Mutating a minibinder against fluoroacetyl-CoA thioesterase

The target is a bacterial fluoroacetyl-CoA thioesterase.

Target sequence: MKNKLQEGMFVEKRIQTTQEMAASRFHESSPRVLSTPSLITFVQTTCADLMAPFLEKGEMAVSTRIEMNHLASTPIGMTVTIKAEIIKIEDKRIYFKVEAFDEVEKIASGYNDMYIIDEERFERGIKRKLTGVKKNHSGY

Starting binder: SMYLLMTAKKDGKKVIAETQAIYRDKDGNLKTKDFILKFKSAKDFEKNSDKQIKKKIKELFGKDVKSVDTIAQVKKTNTFLIKLD

A model of the two together, with the target as the first chain:
């Protein structure tokens, strides 16, 4: 393979935090700071976006494991920088080390494990869950 | 979108950028095309790489590139992933 996706590949992504990303959206008593779920979403999309150029037709990247220490709170309105690095590649498994920073300090660190899957096989599996396996056109 | 995987290497005072274009054909299949860009110096590379990229892509693909955005780097190397639009 011509080493297209490589260990050591590193991406930075800047994200403006907005009220939709606030912890108070999930728990009314929570302060108006960037929620952990929103931060994790940005980590996952940052990693997936790095992989996208290298995916073959019919492939997609999904997270299979996320580990995140959310070390500091960020007031809504600040910019967050996600830093992600491929630290290991094992066939279809791509391991990311991730860090996040706001305008003041490091706010998170952790890992995001990605897996390259077949879109058609994934879609068939989802359809089976939604409708069950049918043997003919008139099953109950 | 088209992407470049570009590795910059020094050749004396000059810089050689070994480049692989990554793109999709009309059927959606992933394709690559290799080419080389040459620069007079590291400063020339830093200032003029976008211009040379746009020129080369027009020559090879007949496409007018509107933006050149470096989106990733291989740590501790001069290998860059560049998005072209």
């Amino acid at each position: 393979m011509k080493n297209k996706l490589q260990e050591g590949m590193f991406v930075e992504k800047r994200i403006q935090t907005t009220q939709e990303m606030a912890a108070s959206r999930f728990h009314e008593s929570s302060p108006r700071v960037l929620s952990t779920p929103s931060l994790i979403t940005f980590v996952q999309t940052t990693c997936a976006d790095l992989m996208a150029p290298f995916l073959e037709k019919g492939e997609m990247a999904v997270s299979t494991r996320i580990e995140m220490n959310h070390l500091a709170s960020t007031p809504i309105g600040m910019t967050v920088t996600i830093k992600a690095e491929i630290i290991k590649i094992e066939d279809k498994r791509i391991y990311f080390k991730v860090e996040a920073f706001d305008e003041v300090e490091k706010i998170a660190s952790g890992y995001n494990d990605m897996y390259i899957i077949d879109e058609e096989r994934f879609e068939r599996g989802i359809k089976r869950k939604l409708t069950g396996v049918k043997k003919n056109h008139s099953g109950y | 979108s088209m992407y470049l995987l570009m590795t910059a290497k020094k050749d004396g005072k000059k810089v050689i950028a070994e480049t692989q274009a990554i793109y999709r054909d009309k059927d959606g299949n992933l394709k690559t095309k290799d080419f080389i860009l040459k620069f007079k110096s590291a400063k020339d590379f830093e200032k003029n790489s976008d211009k040379q990229i746009k020129k080369k892509i027009k020559e090879l693909f007949g496409k007018d590139v509107k933006s050149v955005d470096t989106i990733a780097q291989v740590k501790k190397t001069n290998t860059f992933l560049i998005k072209l639009d």

All structures and binding effects described here are computed, not measured.

Binder R24, on the second strand, hydrogen-bonds to the backbone of target A52 and L55. How does the variant R24F compare with the starting design, the first incumbent?

Result: It is far inferior by the score, and has no reliable binding pose. Phenylalanine's ring cannot donate hydrogen bonds, which probably costs the binder an anchor.

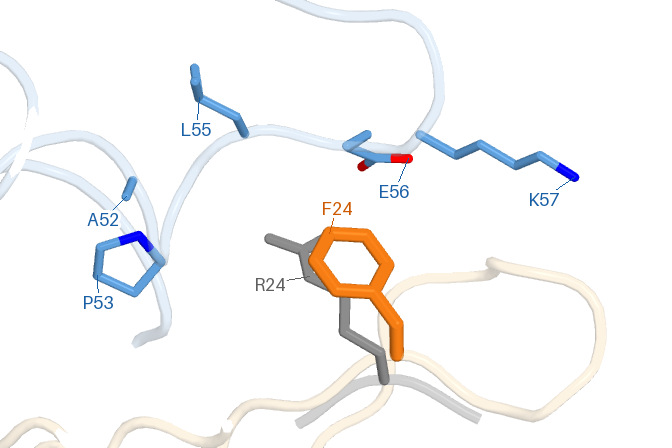
R24F near target A52, P53 and L55, with the old side chain gray, the new one orange and target residues blue. Only one of the repeated predictions is pictured each time, with dashes for its possible hydrogen bonds; the text follows the consensus of the predictions, so the two can differ.

Binder Q73, on the fourth strand, makes a backbone-to-backbone hydrogen bond with target F10. What does Q73Y do?

Result: Predicted affinity falls sharply, and the complex cannot be modelled with confidence. Tyrosine could make the same backbone bond, so the contacts do not explain this.

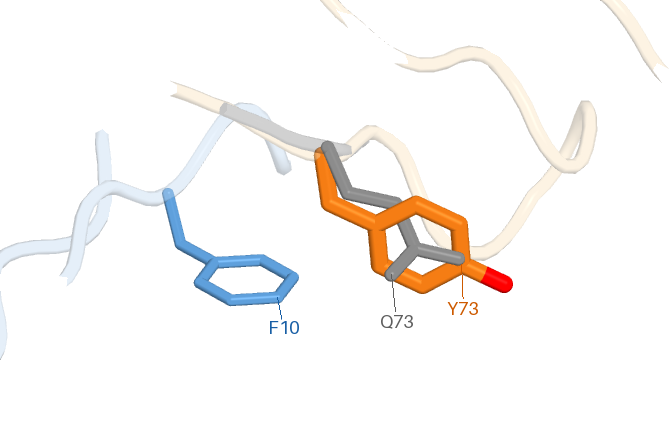
Q73Y beside target F10.

Next along that strand, V74 rests against target Q6, G8 and M9. How does V74N fare?

Result: Predicted affinity rises, and this variant becomes the incumbent. N74 still lies against G8 and M9, but hydrogen-bonds to Q6 and the backbone of E7. Binder T77 also bonds to Q6, and binder L5 meets target F54. A small amide seems to suit this polar edge, even though binder K75 loses its backbone bond to target G8 and its packing on F10 and E85.

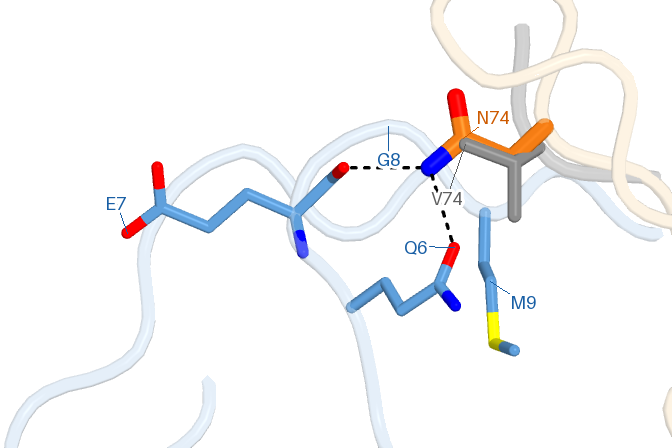
V74N with target Q6, E7, G8 and M9.

Binder L30, on the third strand, lies against target F54 and E56. What follows from L30K?

Result: The variant is superior by the score and takes over as incumbent, keeping N74. K30 forms a salt bridge with E56 and hydrogen-bonds to target N3 and the backbone of F54. Lysine's positive tip probably serves an acidic neighbor better than leucine's hydrocarbon does.

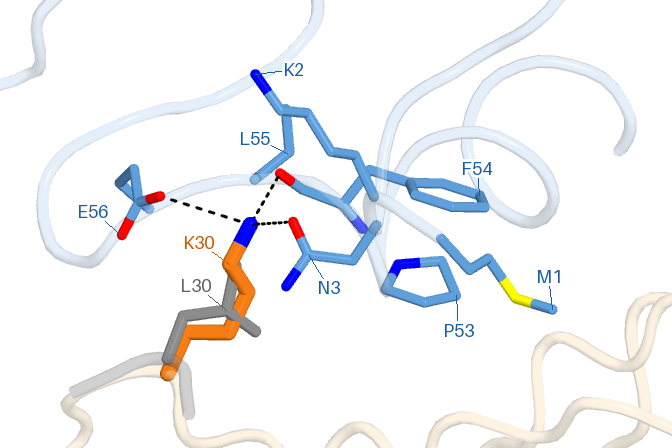
L30K with target N3, F54 and E56.

On the first strand, binder L5 touches target M1 and F54. What is the effect of L5E?

Result: The mutation is predicted to be damaging. E5 still reaches F54 but loses M1, and a carboxylate is probably a poor partner for these hydrophobic side chains.

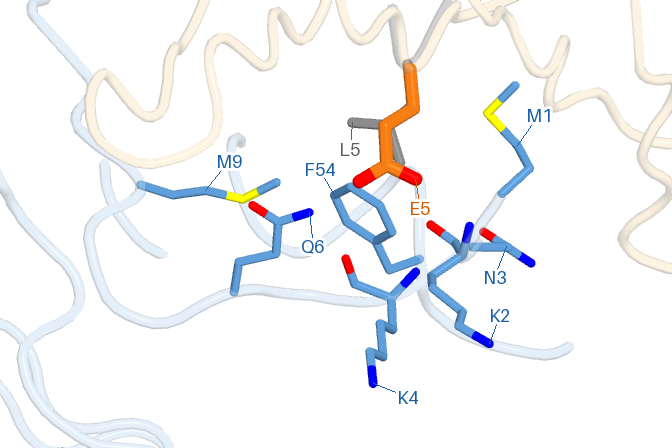
L5E near target M1, M9 and F54.

Binder N74 bonds to target Q6 and the E7 backbone while touching G8 and M9. How does the longer amide of N74Q compare?

Result: It is inferior by the score. Q74 keeps the other contacts but loses the bond to Q6, and new packing of binder Q73 and K75 on target F10 does not compensate. Asparagine's length apparently fits better.

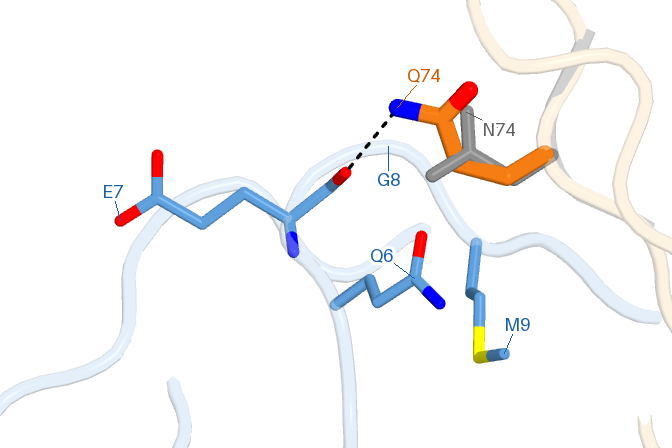
N74Q with target Q6, E7, G8 and M9.

Binder Q20, on the second strand, touches target N3 and hydrogen-bonds to its backbone. What happens with Q20G?

Result: The mutation is predicted to be advantageous and joins N74 and K30 in the incumbent. G20 only grazes N3, and binder K30 loses its bond to that residue. However, binder L5 now contacts target N3 and M9, and K30 lies against F54. Removing the side chain may let the target's N-terminal segment settle more closely against the binder.

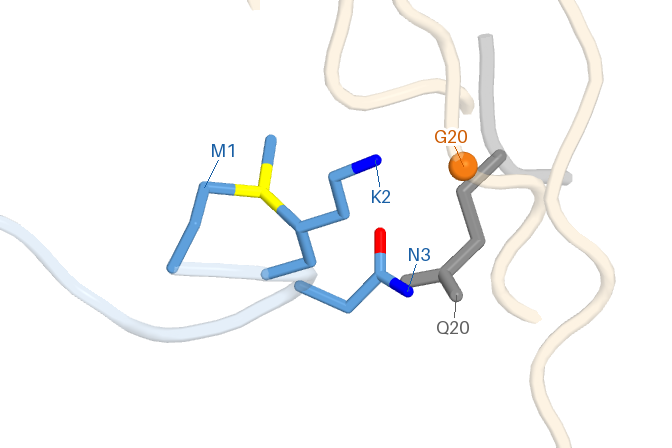
Q20G near target M1, K2 and N3.

Binder K30 touches target F54, bonds to its backbone and forms a salt bridge with E56. Where does K30E leave the design?

Result: It is far inferior by the score. E30 puts a negative charge beside E56, and repulsion is the likely cause. The disruption spreads: binder R24 loses its bonds to target A52 and P53, and binder A72 parts from target V11.

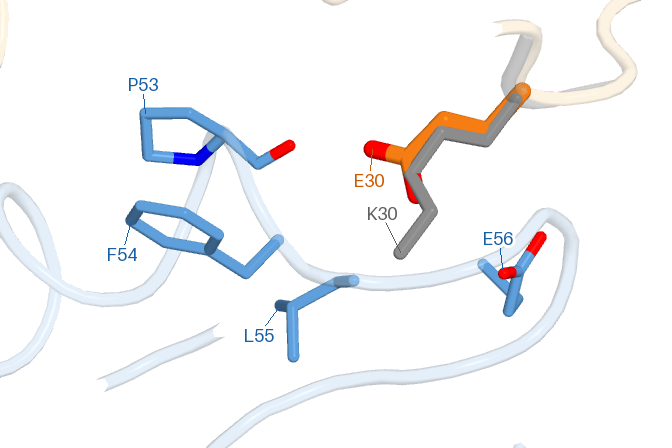
K30E with target F54 and E56.

In the incumbent, R24 hydrogen-bonds to the backbone of target A52, P53 and L55. How does R24V perform?

Result: Predicted affinity falls. V24 makes no lasting contact with the target. Like phenylalanine, valine has no side-chain donor, which suggests that arginine's bonds matter here.

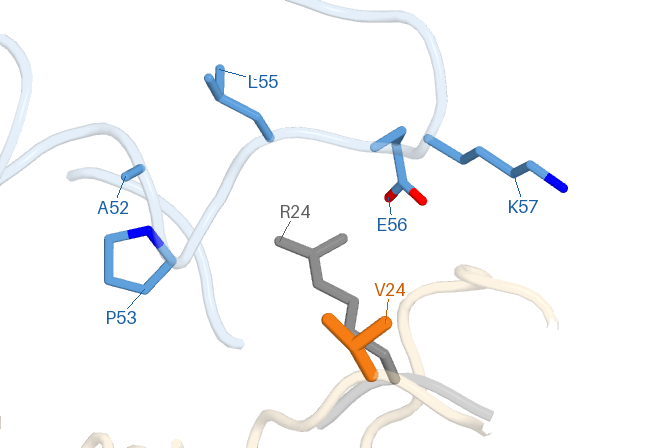
R24V near target A52, P53 and L55.

Binder K76 sits in a loop and has no persistent target contact. What does K76F bring?

Result: The mutation is predicted to be severely damaging, leaving no dependable pose. With no steady contact to lose, the interface offers no explanation.

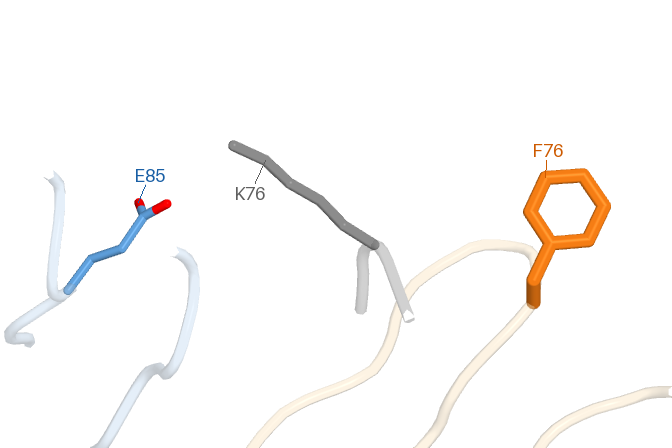
K76F near target E85, with the variant overlaid on the earlier design's pose.

Binder L81, on the fifth strand, packs against target F54. What comes of L81S?

Result: Predicted affinity drops steeply, and the binder's placement becomes uncertain. Small, polar serine presumably cannot replace leucine's hydrophobic cover over the aromatic ring.

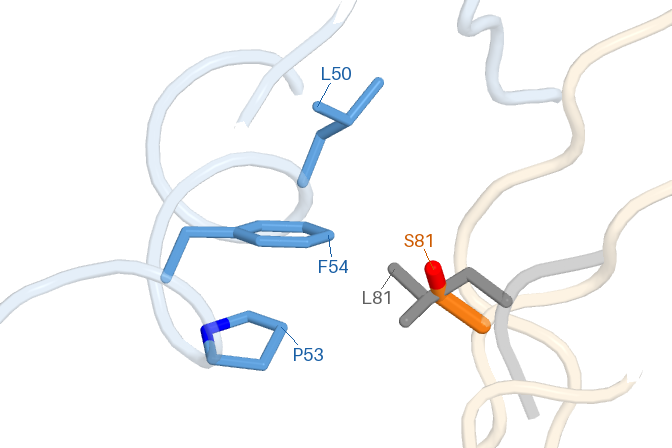
L81S near target L50, P53 and F54.

Binder G28, on the third strand, just brushes target K57. How does G28Y compare?

Result: The variant is far inferior by the score and yields no trustworthy pose. Tyrosine may be too bulky, or the backbone may need glycine's flexibility; the contacts cannot settle this.

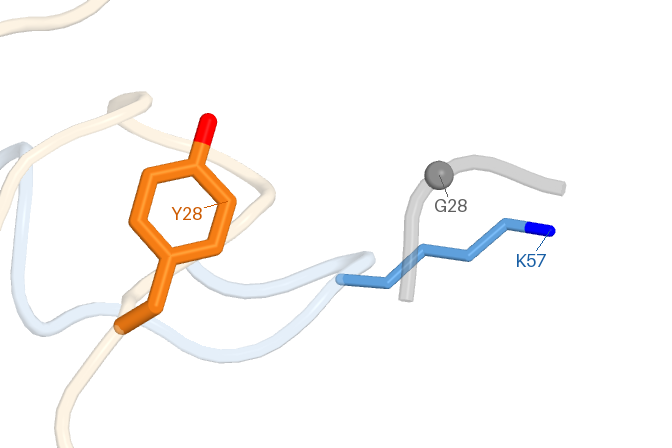
G28Y near target K57, with the variant overlaid on the earlier design's pose.

Binder L5 now touches target N3, M9 and F54. What does L5F do?

Result: The mutation is predicted to be tolerated, with no clear gain, so L5 stays. F5 keeps those contacts and adds target K2 and Q6, while binder A72 and T77 gain packing on target L50 and Q6, respectively. Together with L5E, this suggests that hydrophobic character matters more than extra size.

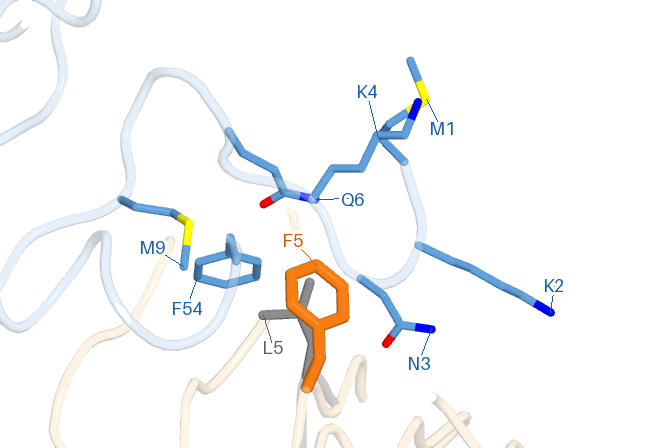
L5F with target K2, N3, Q6, M9 and F54.

Binder Y3, on the first strand, rests on target P53. What is the outcome of Y3L?

Result: Predicted affinity falls a long way. L3 still touches P53, but binder R24 loses its bond to that residue's backbone. Aromatic rings stack well on proline, and tyrosine may also help hold the arginine in register.

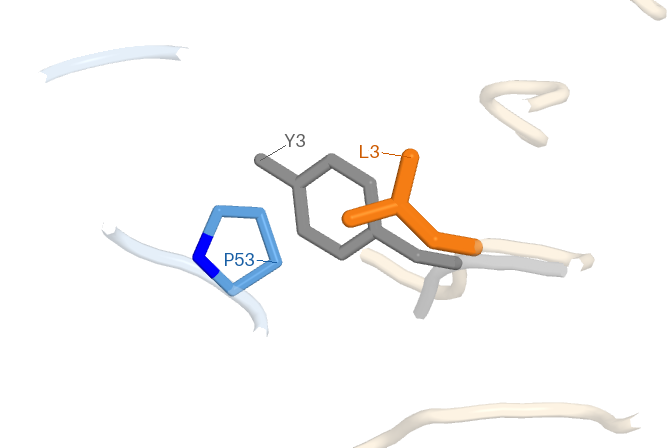
Y3L beside target P53.

Binder Q73 still pairs with target F10 through the backbone. How does Q73Y fare now that the incumbent carries G20, K30 and N74?

Result: It is again inferior by the score, though by less. The backbone bond survives. Binder L5 gains contact with target K2 and binder E18 forms a salt bridge to it, while binder D34 loses its bond to target N3. These scattered shifts give no clear reason why tyrosine is disfavored.

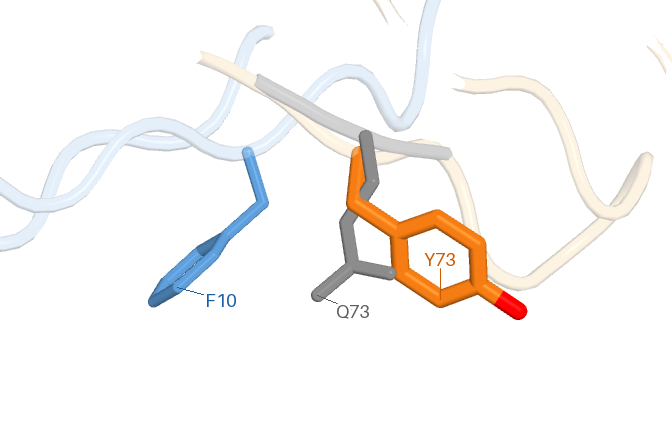
Q73Y beside target F10.

Binder D27, in a loop, hydrogen-bonds to target K57 through its own backbone. What happens with D27Q?

Result: Predicted affinity is essentially unchanged, and the incumbent stands. Q27 keeps the bond, and binder T79 gains a contact with target Q6. The negative charge appears dispensable.

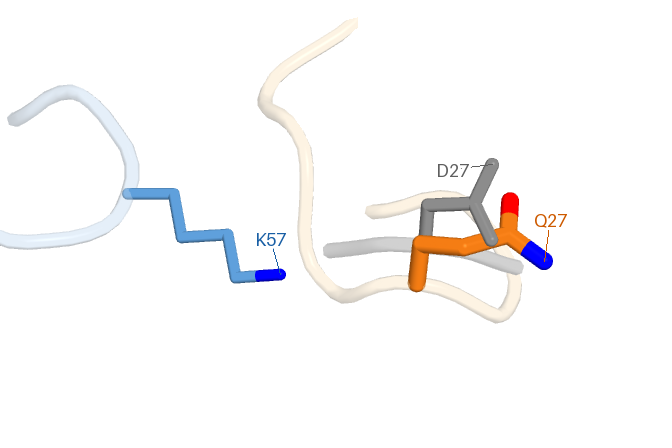
D27Q beside target K57.

Binder D34, on the third strand, hydrogen-bonds to target N3. What is the effect of D34E?

Result: The variant is about level by the score and is not adopted. E34 makes only a glancing contact with N3, so the lost bond probably contributes little.

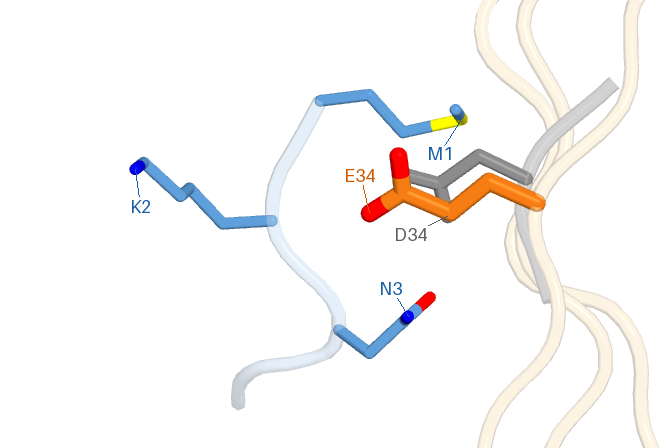
D34E near target M1, K2 and N3.

The backbone of binder D27 still bonds to target K57. How does D27E compare?

Result: The mutation is predicted to be tolerated but offers no advantage, so D27 remains. E27 keeps the bond, as Q27 does, consistent with a contact that depends little on the side chain.

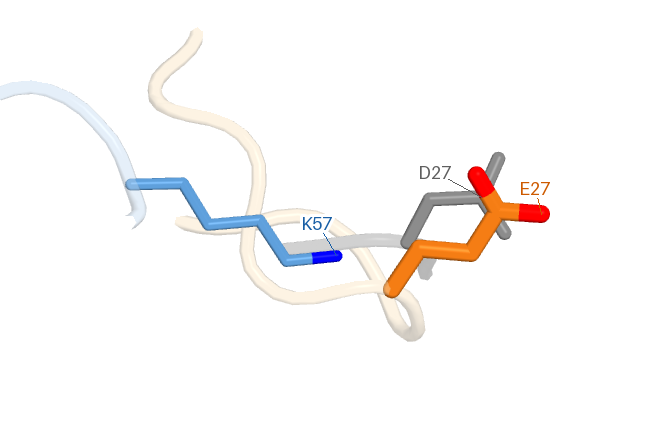
D27E beside target K57.

The best design overall carries Q20G + L30K + V74N. It is far superior to the starting design by the score, and its interface is predicted with confidence.

Final binder: SMYLLMTAKKDGKKVIAETGAIYRDKDGNKKTKDFILKFKSAKDFEKNSDKQIKKKIKELFGKDVKSVDTIAQNKKTNTFLIKLD

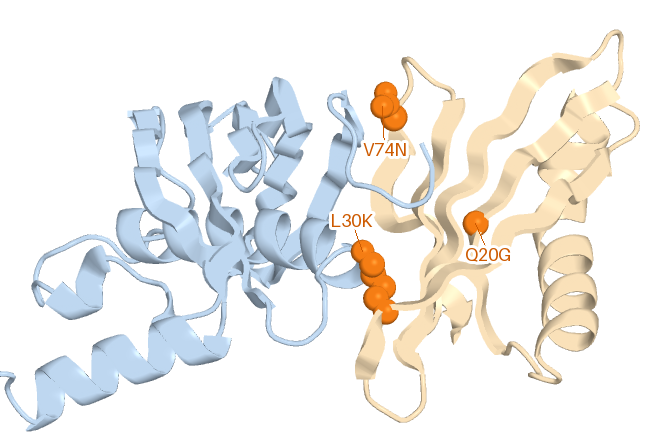
The final complex, with the target pale blue, the binder pale orange and the side chains that differ from the start as orange spheres.

The predictions favor a binder that covers target P53 and F54 with hydrophobic groups: tyrosine at binder position 3, leucine or phenylalanine at 5, and leucine at 81, alongside the untested I22. Around that patch they favor arginine at 24, bonding to the backbone of target A52, P53 and L55, and lysine at 30, pairing with target E56. Along the target stretch from Q6 to F10, they prefer asparagine at binder position 74 to valine or glutamine, next to the backbone pairing made by binder Q73. Near target N3, glycine is preferred to glutamine at binder position 20, while positions 27 and 34 accept the conservative changes tried.

The predictions disfavor an acid at binder position 5 or 30, nonpolar replacements for R24, smaller side chains at 3 and 81, and the aromatic residues tried at 28, 73 and 76.